The target was a secreted and surface protein containing fasciclin-like repeats.

Target sequence: MKIKNYVGVAFTAVALFIGQATFAQYDKAEKTIVETAIATEDLSTLVAAVKAADLVDALSSEGPFTVFAPTNTAFEALPEGTVTTLLKPENKSALAGILTYHVVSGDVKAADVLQLIENGNATVETLAGGTLTFWTKDGKAYVQDENENSAEIIMPNVATSNGTVHVINSVLLPKK

Starting nanobody binder, numbered sequentially along its chain: EVQLVESGGGLVQAGGSLRLSCVASGITRPPVYAAWYRQPPGNERDWVATIFGGVTVYADSVKGRFTVSRDNAKNTLYLQMNSLEPEDTATYYCWDQRNQIWGQGTLVTVSS

A model of the two together, with the target as the first chain:
Amino acid sequence: MKIKNYVGVAFTAVALFIGQATFAQYDKAEKTIVETAIATEDLSTLVAAVKAADLVDALSSEGPFTVFAPTNTAFEALPEGTVTTLLKPENKSALAGILTYHVVSGDVKAADVLQLIENGNATVETLAGGTLTFWTKDGKAYVQDENENSAEIIMPNVATSNGTVHVINSVLLPKK
Amino acid sequence: EVQLVESGGGLVQAGGSLRLSCVASGITRPPVYAAWYRQPPGNERDWVATIFGGVTVYADSVKGRFTVSRDNAKNTLYLQMNSLEPEDTATYYCWDQRNQIWGQGTLVTVSS
């Protein structure tokens, strides 16, 4: 029987064996995902959102996680007042839903994204239960949300101590 | 070695409540994230709720009616289901993303 949520299972097996000593040599990141985002000026709106949703401790845990991190400009492209509204305490649950939609369990690198696309089943499940779909055009990689809106991955493979960050140019939104 | 066992399912009338439990064995530490899914008869498995650290996220269809919680001392994930509707009829599964395993499921039937 096919189950919609079998997405993402394929990636946990791929990460097991390549990176023992070599991983530590190439990618010894000292900062967590959250610390890396704090150090990145273009991600300051995302950091404010993560703090407002009480996700700092969760995203600082052992992982691995993959985060699709919208830039400040990506947040600014949302309808006027959207970010301000989401940051209000009464909207913490909605904000958490949007933020966890940007998080995938496991370590999904750009090479894994390209492999998924080549295999014709380029869908992964997020921590919010919805899916993201990857595609490429003209040498660029994109991630599409469940509303069929796509964000470009503008800086892939930002290494952290507990996962990988891919910087994107639009905010991903789960289907209502 | 790692196993998840759901319990607490059963037959309940619409408007009723049930509390599901998912007990994890073979683990030494609670995972940072876990989730509840459900599979209605003849349909695909749908996401219900996630607990991620201390933060909970719910599918729109259950928001306000279902509450996920966790007792780390007992390695148990709970799903409190209130105001049950016939559309909530499904086999309910817990999911441990760290180990990529499902429980065996517990059937919930909501009669009208």

All structures and binding changes were computed predictions, not laboratory measurements.

The grip of the Gln97→Phe design on the target was predicted to loosen. In the binder's CDR3 loop, Gln97 had rested against target Ser105. With an aromatic ring replacing the polar amide, no reliable binding pose emerged, so the starting design was kept.

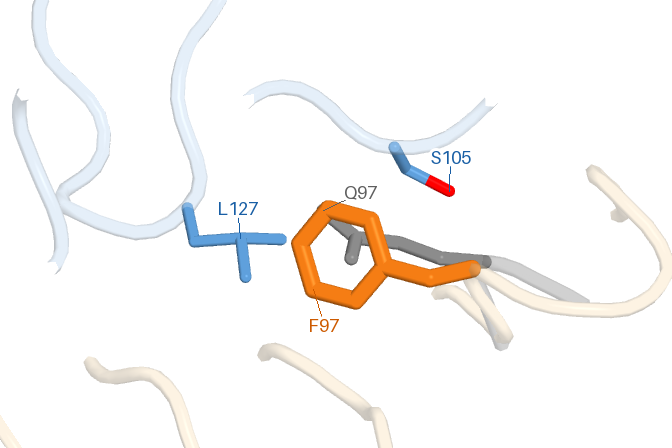
Gln97→Phe, with the old side chain in gray, the new one in orange, and target Ser105 and Leu127 in blue. Each close-up shows one of several predicted models, with close polar atoms joined by dashes; some don't hold up in repeat predictions, and the text doesn't count them.

Next came Pro31→Leu, which hurt predicted binding. This CDR1 proline had no steady contact with the target, yet replacing it left the pose uncertain. Proline restricts the backbone, so it may have helped shape the loop.

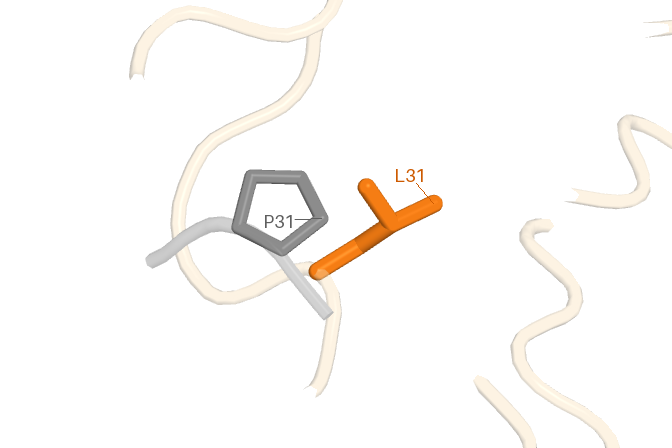
Pro31→Leu, with no target residue near enough to show.

Once Tyr33→Phe/Val55→Trp/Gln97→Phe was introduced, the binder was predicted to hold the target more loosely. The edits removed the CDR1 hydroxyl available to hydrogen-bond with target Ser105, enlarged a CDR2 side chain lying against target Asp54 and Leu55, and repeated the CDR3 ring. No dependable pose remained to separate their effects.

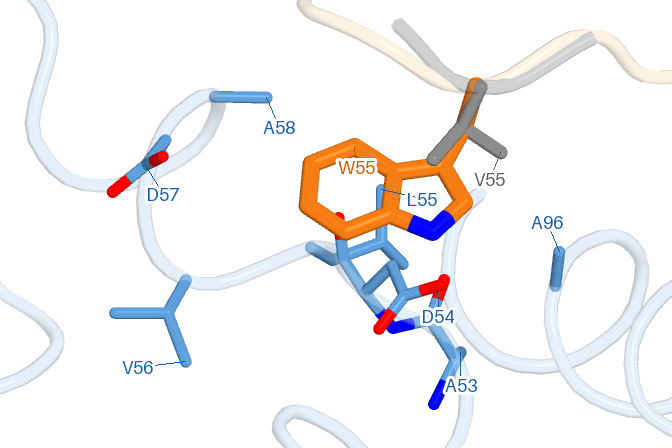
Val55→Trp laid onto the earlier pose, near target Asp54, Leu55 and Ala58.

The modelled grip of the Val32→Ile/Tyr33→Ala/Gln97→Phe design tightened greatly, making it the best design so far. In CDR1, Ile32 kept valine's contacts with target Ser61 and Phe65 but lost Ala58. Binder Tyr33 had touched target Phe65, Ser105 and Leu127, whereas Ala33 only grazed Leu127. Binder Phe97 now lay against both Ser105 and Leu127. Since this ring had fared poorly alongside an aromatic residue 33, shrinking that residue may have made room for it. All three edits were carried forward.

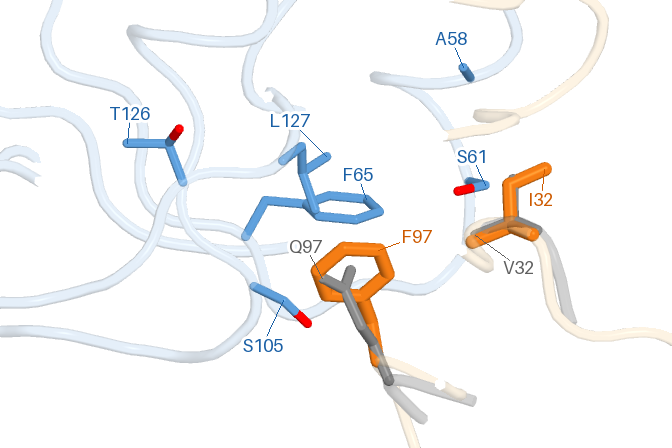
Val32→Ile and Gln97→Phe, with target Ser61, Phe65, Ser105 and Leu127.

The next design, Ile32→Val/Ala34→Met/Phe97→Gln, hurt predicted binding. Val32 regained target Ala58, while CDR1 position 34 made no steady contact before or after. Gln97 hydrogen-bonded to target Ser105 and the Pro64 backbone but lost Leu127, which binder Trp95 now touched. The new polar bonds apparently did not compensate for the lost hydrophobic packing.

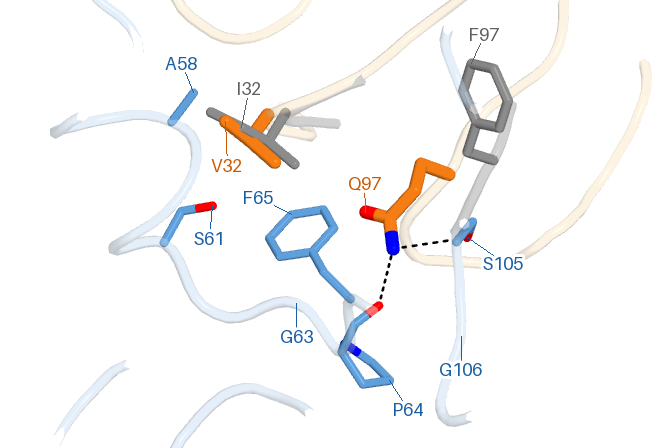
Phe97→Gln and Ile32→Val, with target Ala58, Pro64, Phe65 and Ser105.

With Asn99→Ser in place, the binder was expected to bind more loosely. Neither side chain at this CDR3 position touched the target consistently, so the contacts did not explain the loss.

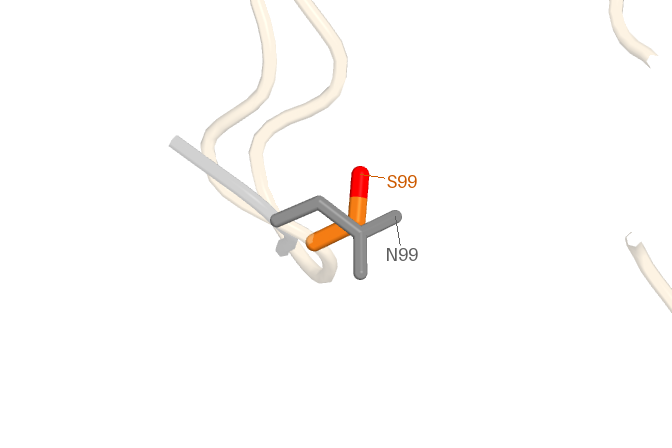
Asn99→Ser, with no target residue within drawing range.

The predicted grip of the Arg29→Tyr/Val57→Ile/Phe97→Trp design loosened sharply, and it could not be placed reliably. In CDR1, Arg29 had formed a salt bridge with target Glu62, which neutral tyrosine could not reproduce. The other edits added bulk where binder Val57 had met target Ala96 and binder Phe97 had met Ser105 and Leu127. Lost charge, crowding or both may have been responsible.

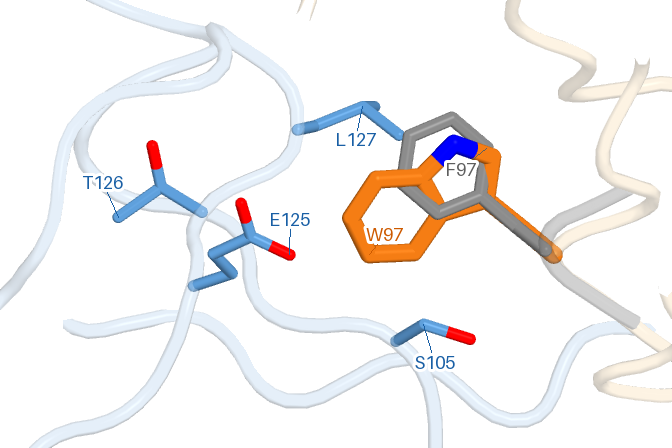
Phe97→Trp, with target Ser105, Glu125, Thr126 and Leu127.

Consider Ala33→Leu/Phe52→Leu/Gly53→Asp, which badly hurt predicted binding and left no trustworthy pose. In CDR2, Phe52 had occupied a hydrophobic patch formed by target Leu55, Ala58, Leu59, Phe65 and Leu127, which leucine might have filled less well. The other edits restored bulk near target Leu127 and put a charge beside target Ala58, so the cause was not isolated.

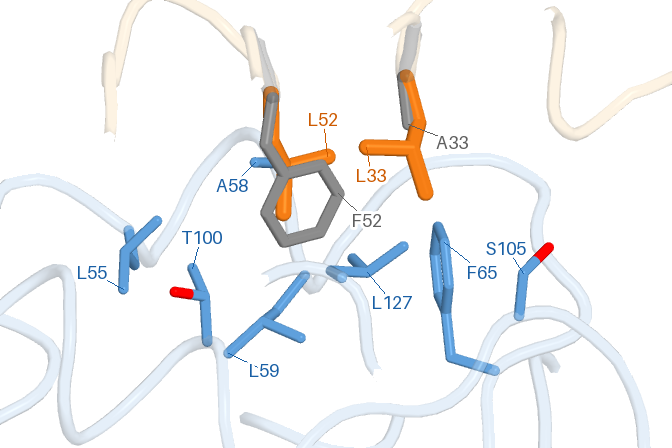
Phe52→Leu and Ala33→Leu laid onto the earlier pose, with target Leu55, Leu59, Phe65 and Leu127.

Once Phe97→Gln was made alone, the modelled binder held the target more loosely. The ring's packing against target Ser105 and Leu127 gave way to glancing contacts with Gly63, Pro64, Phe65 and Ser105. Binder Ile32 and Trp95 picked up contacts without rescuing the design. This reversal isolated position 97 and showed that phenylalanine was favored alongside Ile32 and Ala33.

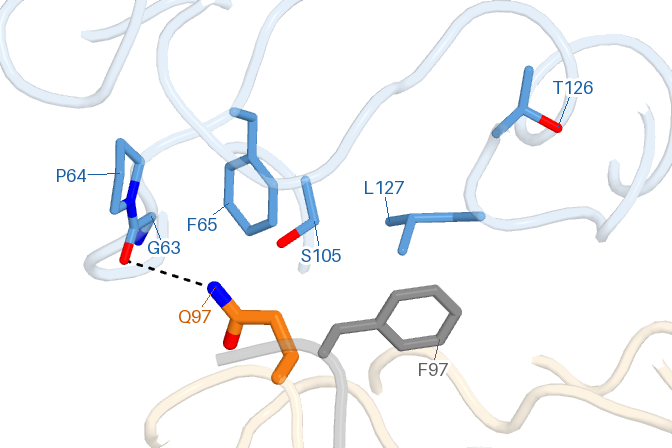
Phe97→Gln, with target Gly63, Pro64, Phe65, Ser105 and Leu127.

The computed grip of the Ile32→Leu/Ala33→Ser/Thr50→Leu design loosened greatly, with no convincing pose. In CDR2, Thr50 had leaned on target Leu127 and hydrogen-bonded to its backbone, a bond that leucine's side chain could not make. The CDR1 edits changed the branching against target Phe65 and added polarity near Leu127, so they may also have contributed.

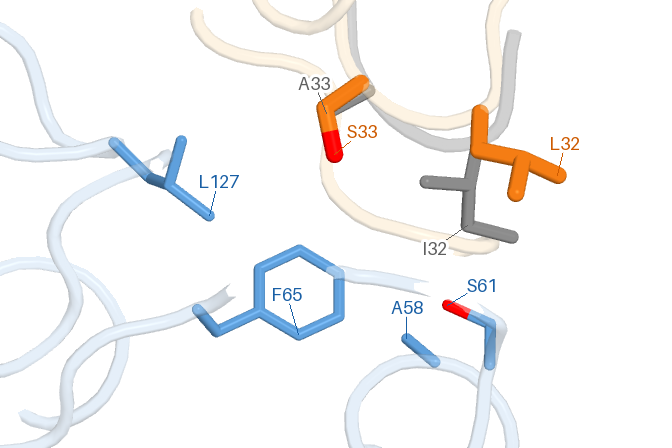
Ala33→Ser and Ile32→Leu laid onto the earlier pose, with target Ala58, Ser61, Phe65 and Leu127.

Then came Ala34→Met alone, which helped predicted binding and gave the best design so far. Neither residue made steady contact with the target, so any explanation was indirect: methionine may have supported the binder's own packing. Its earlier appearance in a losing design showed how accompanying edits could hide a useful one.

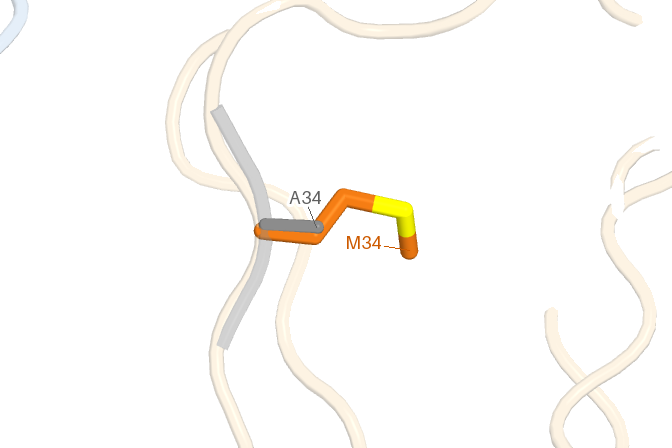
Ala34→Met, with no target residue close enough to appear.

When Phe97→Gln was repeated with Met34 present, the binder was predicted to bind far more loosely. Gln97 hydrogen-bonded to target Ser105 and the Pro64 backbone but gave up Leu127. Although binder Trp95 reached that leucine instead, the ring at position 97 again seemed worth more than the polar bonds.

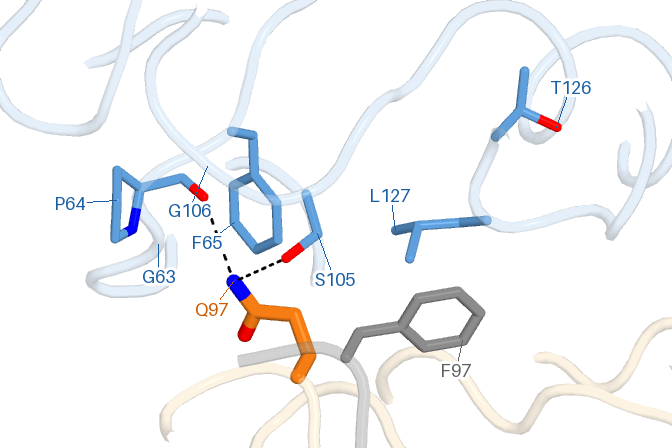
Phe97→Gln, with target Pro64, Ser105, Gly106 and Leu127.

The predicted grip of the Phe97→Ile design loosened markedly. Ile97 still touched target Leu127 but lost Ser105, while binder Arg98 gained a hydrogen bond to the backbone of target Gly63. Hydrophobicity alone seemed insufficient, suggesting that phenylalanine's reach and flat shape mattered.

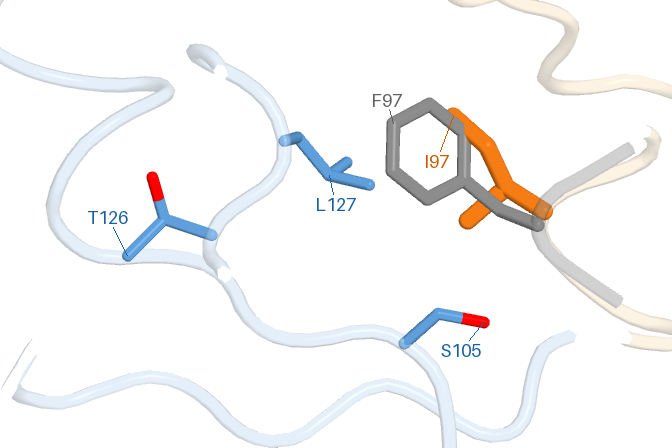
Phe97→Ile, with target Ser105, Thr126 and Leu127.

The following design, Phe52→Met/Gly53→Thr/Val55→Leu, severely hurt predicted binding, and its placement was uncertain. It put a flexible chain where the ring had filled the target's hydrophobic patch, a branched residue beside target Ala58, and a longer one by target Asp54 and Leu55. Any of these could have disturbed the fit of CDR2.

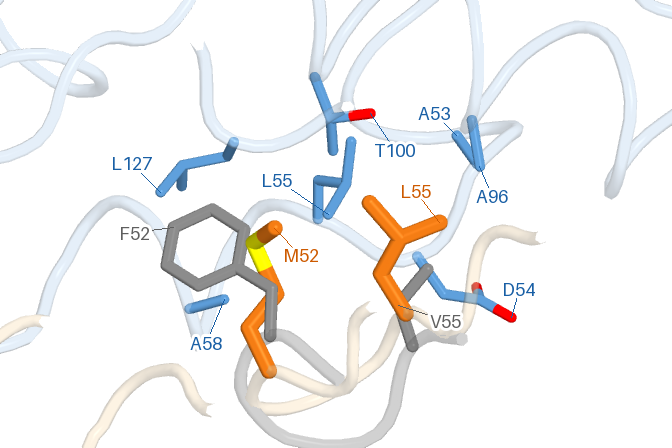
Phe52→Met and Val55→Leu laid onto the earlier pose, with target Asp54, Leu55, Ala58 and Leu127.

After the edits Ile32→Val/Phe97→Arg/Gln100→Arg, the binder was expected to hold the target less tightly. Val32 regained target Ala58, Arg97 kept target Leu127 but lost Ser105, and CDR3 position 100 remained without a steady contact. Neither new arginine formed a salt bridge, so their charges may have offered little in exchange for the ring.

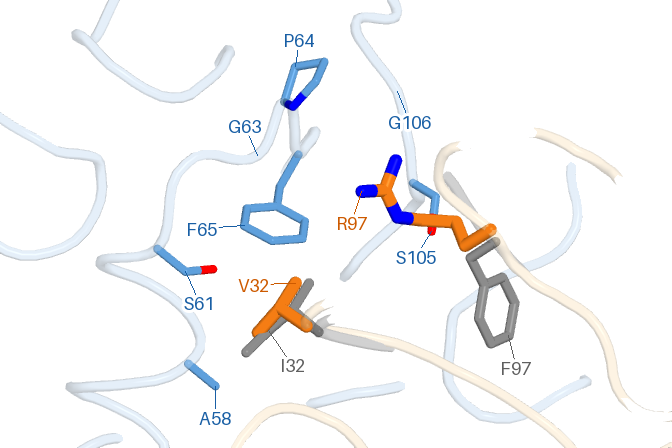
Phe97→Arg and Ile32→Val, with target Ala58, Ser61, Phe65 and Ser105.

The modelled grip of the Gly54→Ser/Asn99→Ser/Gln100→Lys design tightened, and it became the best design so far. None of the old residues had touched the target steadily. Now Ser54 in CDR2 brushed target Asp54, Lys100 brushed target Ser105, and the backbone of binder Phe97 gained a hydrogen bond to Ser105. Binder Ser99, unfavorable alone earlier, still lacked a steady contact. A small loop adjustment may have helped, but no single edit could be credited.

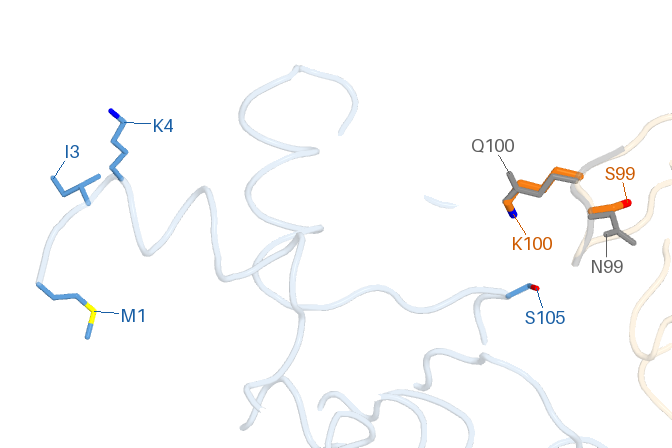
Gln100→Lys and Asn99→Ser, with target Met1, Ile3, Lys4 and Ser105.

Consider Phe52→Trp/Gly53→Tyr/Arg98→Gln, which hurt predicted binding. Trp52 reached target Thr100 and Val103 but lost Leu55, Tyr53 lay against target Asp57, Ala58 and Ser61, and Gln98 lost arginine's faint contact with target Glu62. Elsewhere, binder Ile32 lost target Ser61, binder Val55 lost target Asp54, and the Phe97 backbone bond disappeared. The larger rings seemed to gain contacts at the expense of existing ones.

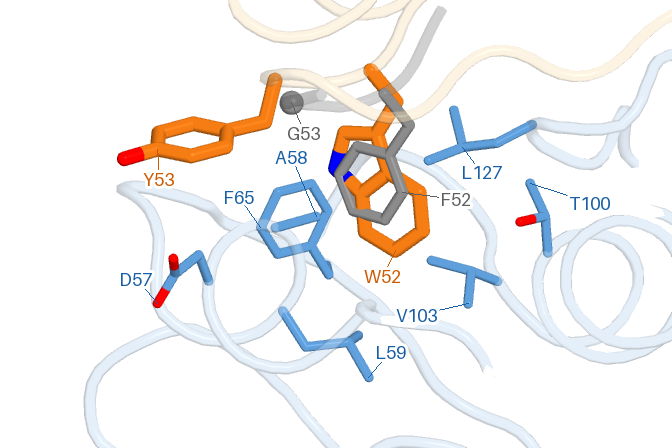
Phe52→Trp and Gly53→Tyr, with target Asp57, Ala58, Thr100 and Val103.

The best design overall carried Val32→Ile/Tyr33→Ala/Ala34→Met/Gly54→Ser/Gln97→Phe/Asn99→Ser/Gln100→Lys. It had a confidently modelled interface and was predicted to bind far better than the starting nanobody.

Final sequence: EVQLVESGGGLVQAGGSLRLSCVASGITRPPIAMAWYRQPPGNERDWVATIFGSVTVYADSVKGRFTVSRDNAKNTLYLQMNSLEPEDTATYYCWDFRSKIWGQGTLVTVSS

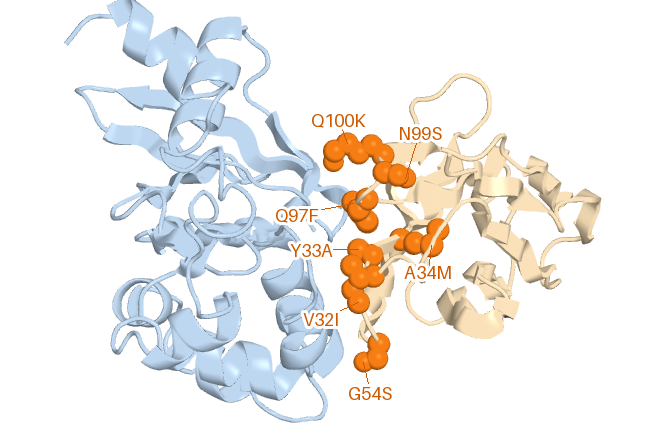
The final complex, with the target in pale blue, the binder in pale orange, and side chains that differ from the start as orange spheres.

The predictions favored a binder with two phenylalanines: Phe52 on the target's Leu55, Ala58, Leu59, Phe65 and Leu127 patch, and Phe97 against target Ser105 and Leu127, paired with a small alanine at binder position 33. Further packing came from binder Ile32 on target Ser61 and Phe65, Trp47 on Ala128 and Gly129, Val55 on Asp54 and Leu55, and Val57 on Ala96 and Gly97. Polar links joined binder Arg29 to target Glu62, Tyr37 to Glu125, and Thr50 to the Leu127 backbone. Outside this core, binder Met34 was favored, as were Ser54, Ser99 and Lys100 as a group.

The predictions argued against replacing binder Pro31, trading Phe97 for glutamine or isoleucine, or pairing it with a bulky residue 33. Designs that replaced binder Phe52 and Gly53, enlarged Val55, or removed Arg29 or Thr50 also fared worse, although those edits were only tried in combinations.